Minibinder variants against a type I restriction endonuclease subunit R

The target was the type I restriction endonuclease subunit R from Lactobacillales, possibly a single domain of it.

Target sequence: MKDTDNFYEMEENFLKISKEIEAMSDSLENFEKYLPNIKLFLHYYGSETWFKHLKMKEQGLFEDARTTAVLGEDYSYDLVIDIMDLANKLKSVGDELTEK

Starting binder sequence: QSRAEKRRQIRRHITRFVRENKDEVLAVIREKAAVSEYLREKYEELIRVIEAGEFDSEDPDNAPGVTDGEIYLAFQVFLQNEELLEKFVASVQ

The two are predicted to dock like this:
């Protein structure tokens, strides 16, 4: 690689990372809007109210709903796992960007 | 990382946490069972499973004698108790 070729690699890299940073920032801004909704879900899953609603579904209620995925033990379990995994990834990436 | 790998990892963490914090976890479940309108029997069964030592396994699957439903219920107990949740999150770090 010649010295002038290194410039072109650096300019191409700058443009690529600029796009990735913009996309991530937009995604994070949108995600932050849903933090209250996420917290509401986390307080709901496994609560007495959640189990009350599950029993009501077993009794035939909520058939008019398009879906009842939030009452799925496995669907809600997987979502909590995904939330925790995302939180860990954000912390790890943030640490790497600001430290060594 | 696949969904299956994530489920296995969290199952290991849940099982380990119950094993390492057995007395505190049982105390919380007993408190919940005493006041539960909808879950008394499930909490009482979970207590029996923990007291029987089913969460004490060091098997690669981490407690192969524990059902998915019992894992879900144990995890839900952590999520509904701030002190247990803080300890659990720290133990996963």
């Amino acid at each position: 690689m010649k010295d002038t070729d290194n410039f072109y690699e650096m300019e191409e890299n700058f443009l690529k990372i600029s796009k990735e940073i913009e996309a991530m920032s937009d995604s994070l801004e949108n995600f932050e809007k849903y933090l209250p909704n996420i917290k509401l879900f986390l307080h709901y899953y496994g609560s007495e109210t959640w189990f009350k609603h599950l029993k009501m579904k077993e009794q035939g209620l909520f058939e008019d709903a398009r879906t009842t995925a939030v009452l799925g033990e496995d669907y809600s379990y997987d979502l909590v796992i995904d939330i925790m995994d995302l939180a860990n990834k954000l912390k790890s990436v943030g640490d790497e960007l600001t430290e060594k | 990382q696949s969904r299956a790998e994530k489920r296995r990892q969290i199952r290991r963490h849940i099982t380990r946490f119950v094993r390492e914090n057995k007395d505190e976890v049982l105390a919380v479940i007993r408190e919940k069972a005493a006041v539960s309108e909808y879950l008394r029997e499930k909490y009482e069964e979970l207590i029996r499973v923990i007291e029987a030592g089913e969460f004490d396994s060091e098997d690669p699957d981490n407690a192969p004698g524990v059902t998915d439903g019992e894992i879900y219920l144990a995890f839900q107990v952590f999520l509904q108790n701030e002190e247990l949740l803080e300890k659990f999150v720290a133990s996963v770090q």

All structures and binding outcomes here came from prediction, not measurement.

1. R7M/Y72E/Q76L changed three residues of the starting binder, the first incumbent. Arg7 had formed a salt bridge with target Asp78, Tyr72 had rested on target Glu73, Asp74 and Tyr77, and Gln76 had hydrogen-bonded to target Tyr45. The variant was predicted to come out behind the incumbent. Met7 and Leu76 kept packing but made neither polar bond, and Glu72 lay near the like-charged target Asp74. Any of these could have contributed.

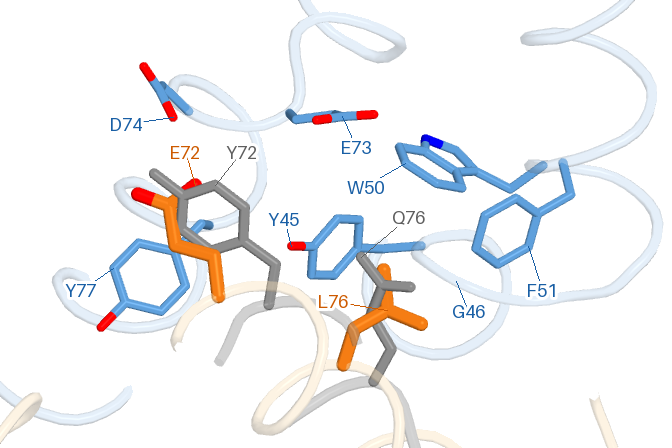
Q76L/Y72E (old side chains gray, new orange) with target Tyr45, Gly46, Trp50, Phe51, Glu73, Asp74 and Tyr77 (blue). Here and below, any dashes link polar atoms that lie close in one sampled model; the description keeps to bonds found in a majority of the models.

2. R11Y/Y38Q/F75D replaced Arg11, which had grazed target Tyr77, loop residue Tyr38, which had contacted target Glu48 and Lys52, and Phe75, which had covered target Tyr77, Val80 and Met84. Per the model, these edits probably lowered affinity sharply. The binder could not be placed reliably. A carboxylate facing a hydrophobic patch was one plausible cause.

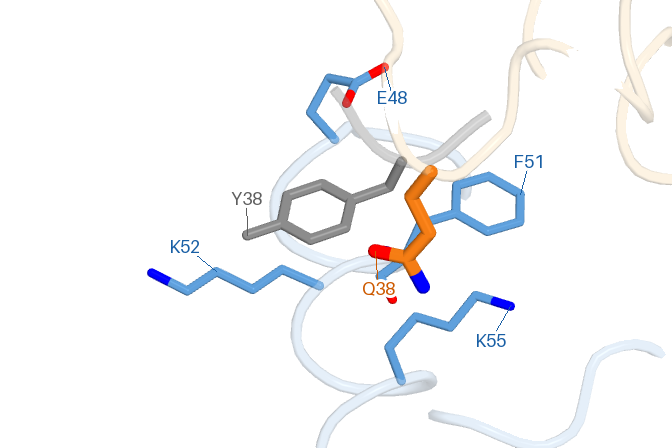
Y38Q, laid onto the earlier design's pose, with target Glu48, Phe51, Lys52 and Lys55.

3. I14L/Y38H/Q76T altered Ile14, which had touched target Tyr77, along with Tyr38 by target Lys52 and Gln76 by target Tyr45. Under these edits, predicted binding was far worse. No dependable complex emerged, so contacts could not explain the drop.

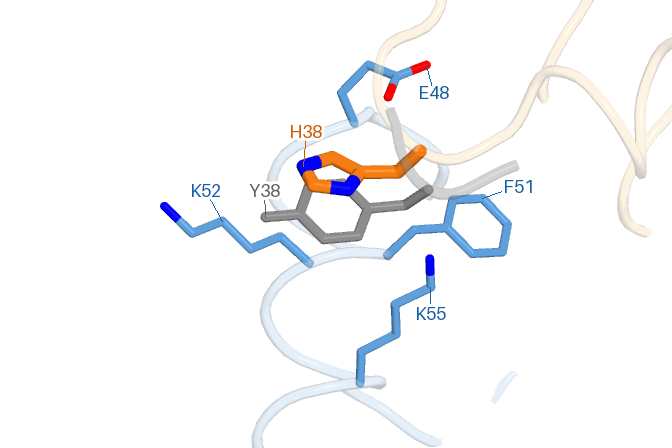
Y38H with target Glu48, Phe51, Lys52 and Lys55.

4. R7T removed the helix 1 arginine that had paired with target Asp78. Judged against the incumbent, the variant's modelled hold was much looser. Thr7 hardly reached the target, and two neighboring salt bridges also vanished, from binder Arg3 to target Asp78 and binder Lys6 to target Asp82. Threonine was probably too short to secure the helix against this acidic stretch.

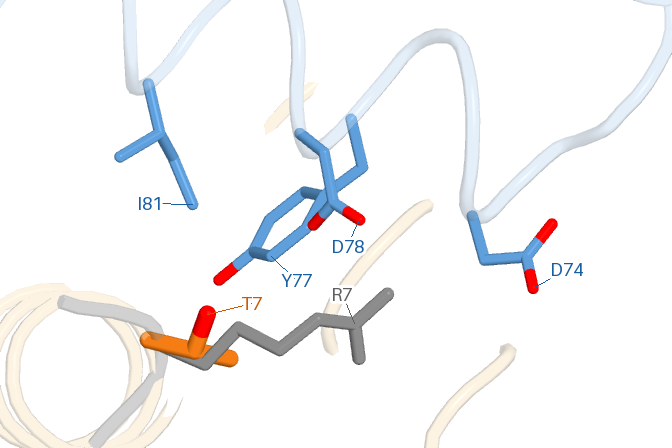
R7T with target Asp74, Tyr77, Asp78 and Ile81.

5. F75L replaced the helix 3 ring that had lain against target Tyr77, Val80 and Met84. Computed affinity stood above that of the incumbent, and the edit was kept. Leu75 retained target Tyr77 and Val80, while binder Ile10 picked up target Met84. The smaller hydrophobic side chain may have let the helices settle together more comfortably.

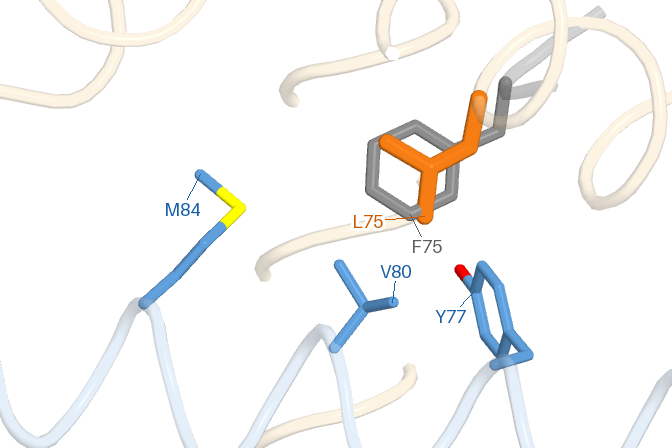
F75L with target Tyr77, Val80 and Met84.

6. R7H/L39A/Q93F exchanged Arg7, the partner of target Asp78, loop residue Leu39, which had leaned on target Phe51, and terminal Gln93, which had only brushed target Asn88 and Lys91. The variant came out ahead in the prediction and became the incumbent. His7 hydrogen-bonded to target Asp78, Ala39 still touched target Phe51, and Phe93 settled against target Met84 and Asn88. The added nonpolar contact was a plausible source of the gain, though this variant did not isolate it.

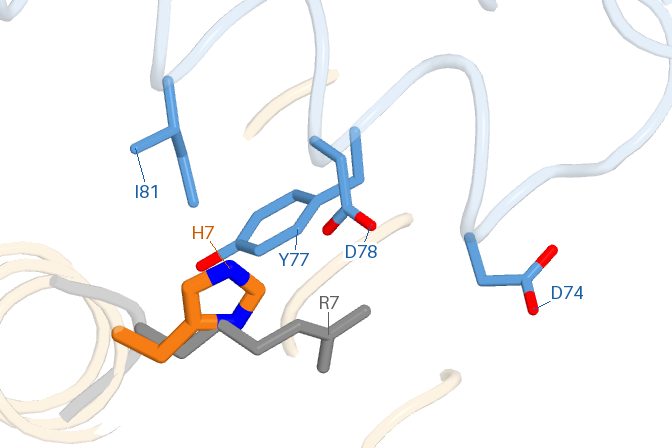
R7H with target Asp74, Tyr77, Asp78 and Ile81.

7. E37D/K42R/L73F changed Glu37, whose backbone had hydrogen-bonded to target Glu48, plus Lys42 in helix 2 and Leu73 in helix 3, both against target Phe51. Per the model, affinity was probably about unchanged, and the incumbent stayed. The same contacts persisted, suggesting that these positions accepted similar side chains.

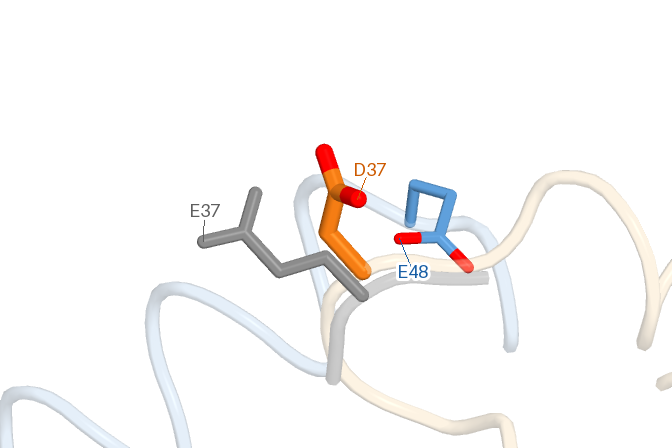
E37D with target Glu48.

8. L75K/L79K/F93W replaced Leu75 and Leu79, which together had covered target Tyr45, Tyr77 and Val80, and Phe93, which had met target Met84 and Asn88. Under these edits, modelled binding was much worse, with no trustworthy placement of the binder. Burying two lysines on a hydrophobic surface was the likeliest problem, although Trp93 could not be cleared.

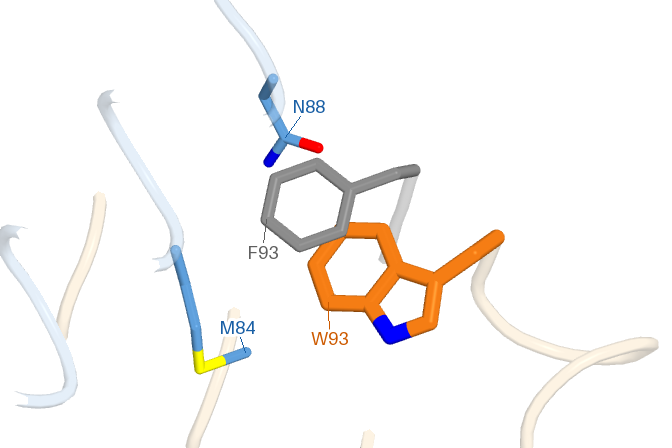
F93W with target Met84 and Asn88.

9. K6R/A39E/L79P altered Lys6, salt-bridged to target Asp85, Ala39, next to target Phe51, and Leu79, seated on target Tyr45 and Val80. The variant's predicted hold was far looser than the incumbent's, and its position on the target was uncertain. Proline lacks the backbone hydrogen-bond donor that a helix needs and may have distorted helix 3. Glu39 may also have suited its aromatic neighbor poorly.

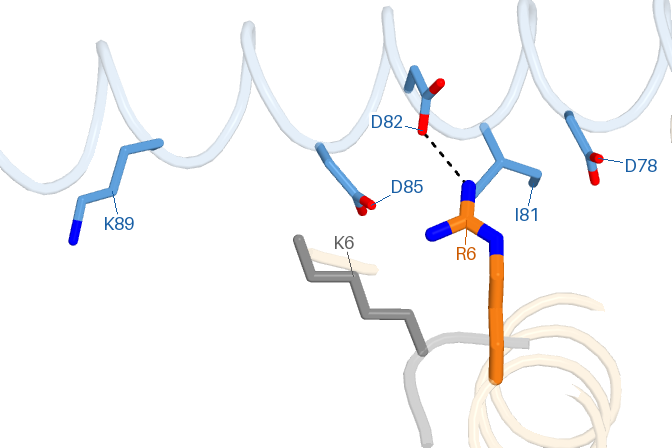
K6R with target Asp78, Ile81, Asp82, Asp85 and Lys89.

10. A39R/K42A/F93Q changed Ala39 and Lys42, both touching target Phe51, and Phe93, on target Met84 and Asn88. Expected affinity stood below the incumbent's. Arg39 still reached target Phe51, but Ala42 made no consistent contact and Gln93 shifted to target Lys91. Lost packing at either 42 or 93 could have been responsible.

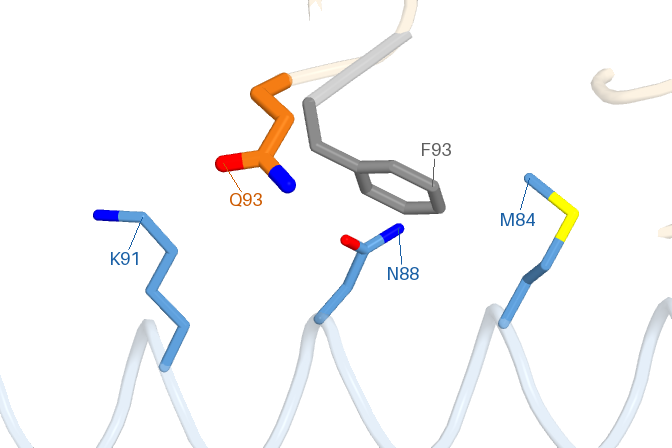
F93Q with target Met84, Asn88 and Lys91.

11. F93Q alone removed the terminal ring from target Met84 and Asn88. The variant was predicted to fall behind the incumbent. Gln93 hydrogen-bonded to target Lys91, but an exposed polar bond competes with water and apparently did not repay the lost packing. This isolated a benefit of Phe93 in this background.

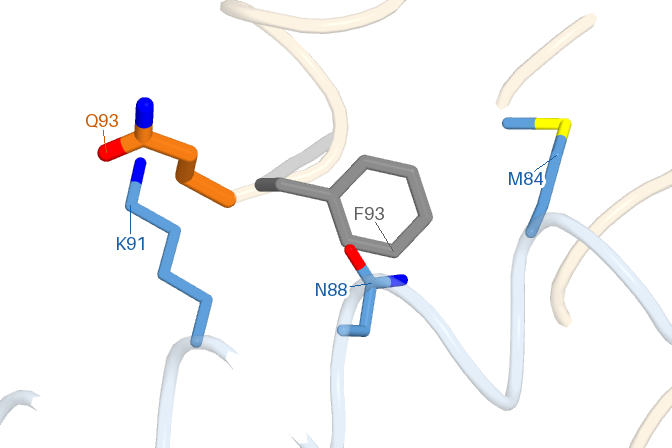
F93Q with target Met84, Asn88 and Lys91.

12. Y38E/Y72K/Q76M replaced Tyr38, which had spanned target Phe51, Lys52 and Lys55, Tyr72, on target Glu73, Asp74 and Tyr77, and Gln76, bonded to target Tyr45. Under these edits, computed binding was far worse. Glu38 and Lys72 formed salt bridges with target Lys55 and Asp74, respectively. However, Met76 lacked glutamine's hydrogen bond, and the binder loop lost its hydrogen bonds to target Glu48. New charge pairs seemingly could not replace those bonds and the aromatic packing.

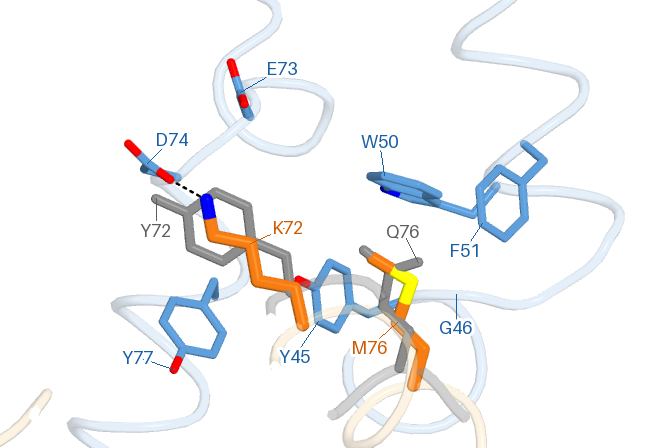
Q76M/Y72K with target Tyr45, Gly46, Trp50, Phe51, Glu73, Asp74 and Tyr77.

13. I10V/Q80H/F93E altered Ile10, against target Ile81, Gln80, bonded to the backbone of target His43 and Tyr45, and Phe93, on target Met84 and Asn88. The modelled hold was neither clearly firmer nor looser, so the incumbent remained. Val10 kept its contact, His80 kept the bond to target Tyr45, and Glu93 merely skimmed target Lys91. The contacts did not explain why losing Phe93 was tolerated here.

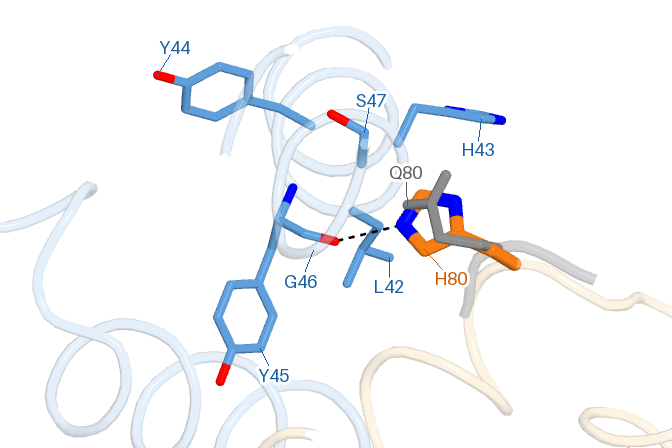
Q80H with target Leu42, His43, Tyr44, Tyr45, Gly46 and Ser47.

14. Q76W enlarged the helix 3 residue that had hydrogen-bonded to target Tyr45 and touched target Gly46. Per the model, the edit probably lowered affinity. Trp76 kept both interactions and added target Trp50, Phe51 and Glu73, but binder Ile14 left target Tyr77 and binder Leu79 left target Val80. The bulky ring may have gained local contact at the expense of the wider fit.

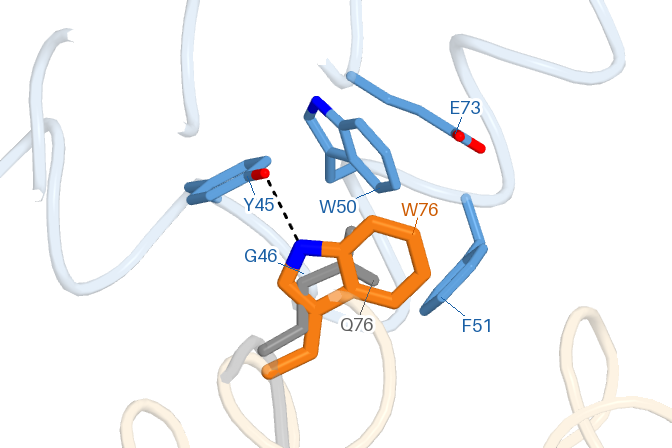
Q76W with target Tyr45, Gly46, Trp50, Phe51 and Glu73.

15. H7R/I10M/L85W changed His7, hydrogen-bonded to target Asp78, Ile10, on target Ile81, and Leu85 in helix 4, which had no lasting target contact. Under these edits, predicted binding was better, and all three were carried forward. Binder Arg7 and Arg3 both formed salt bridges with target Asp78, Met10 spanned target Tyr77 and Ile81, and Trp85 only grazed target Val80 and Met84. A better-seated helix 1 was the likely reason, though no single edit could be credited.

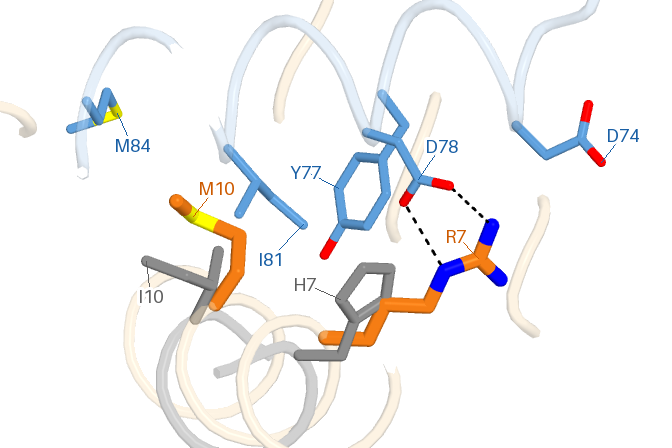
H7R/I10M with target Asp74, Tyr77, Asp78, Ile81 and Met84.

16. K6R/Y72R/F93Q replaced Lys6, paired with target Asp85, Tyr72, on target Glu73, Asp74 and Tyr77, and Phe93, which by then covered target Met84, Ala87, Asn88 and Lys91. The computed hold was about as firm as the incumbent's, and the edits were not kept. Arg6 added a salt bridge to target Asp82 and Arg72 one to target Asp74. These may have offset the loss of Phe93's packing and of the bond from binder Gln76 to target Tyr45.

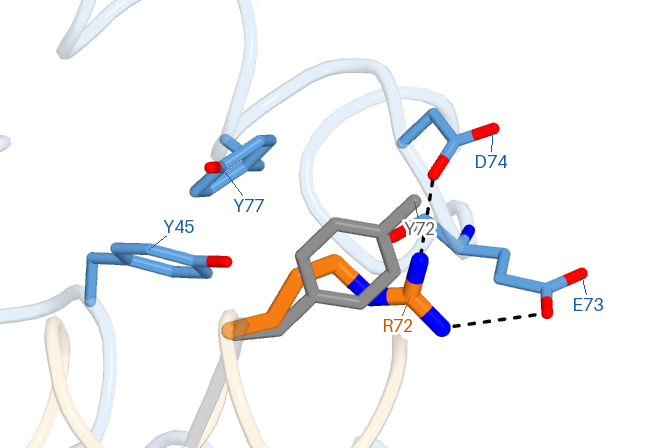
Y72R with target Tyr45, Glu73, Asp74 and Tyr77.

The best design overall was variant 15, which differed from the start by I10M/L39A/F75L/L85W/Q93F. It had a confidently modelled interface and was predicted to bind far better than the starting binder.

Final sequence: QSRAEKRRQMRRHITRFVRENKDEVLAVIREKAAVSEYAREKYEELIRVIEAGEFDSEDPDNAPGVTDGEIYLALQVFLQNEELWEKFVASVF

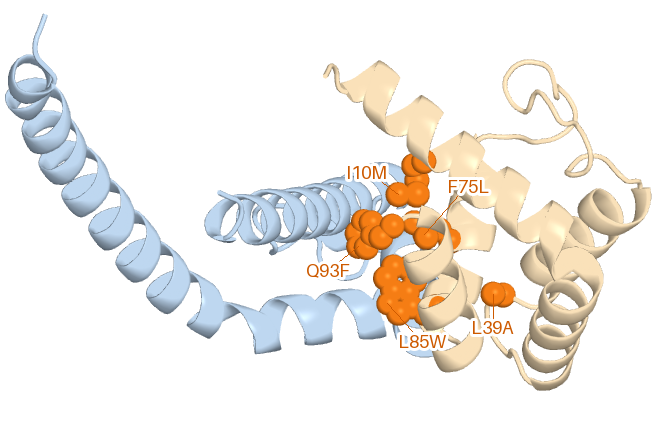
The final complex, with the target pale blue, the binder pale orange and side chains that differ from the start as orange spheres.

The predictions favored a hydrophobic center with polar anchors around it. Binder Met10, Ile14, Ile71, Tyr72, Leu75 and Leu79 covered target Tyr45, Tyr77, Val80 and Ile81, with leucine preferred to phenylalanine at 75. Binder Phe88, Val92 and Phe93 extended this cover to target Met84, although the ring at 93 was dispensable in some combinations. Basic side chains at binder positions 3, 6 and 7 suited target Asp78, Asp82 and Asp85, with histidine also workable at 7. Moderately sized hydrogen-bonding residues at 76 and 80 suited the target's Tyr45 loop, while binder residues 36 to 38 held target Glu48 and laid Tyr38 beside target Phe51. The predictions disfavored threonine at 7, tryptophan at 76, and combinations that removed Tyr38, put charge at 75 or 79, or placed proline in helix 3.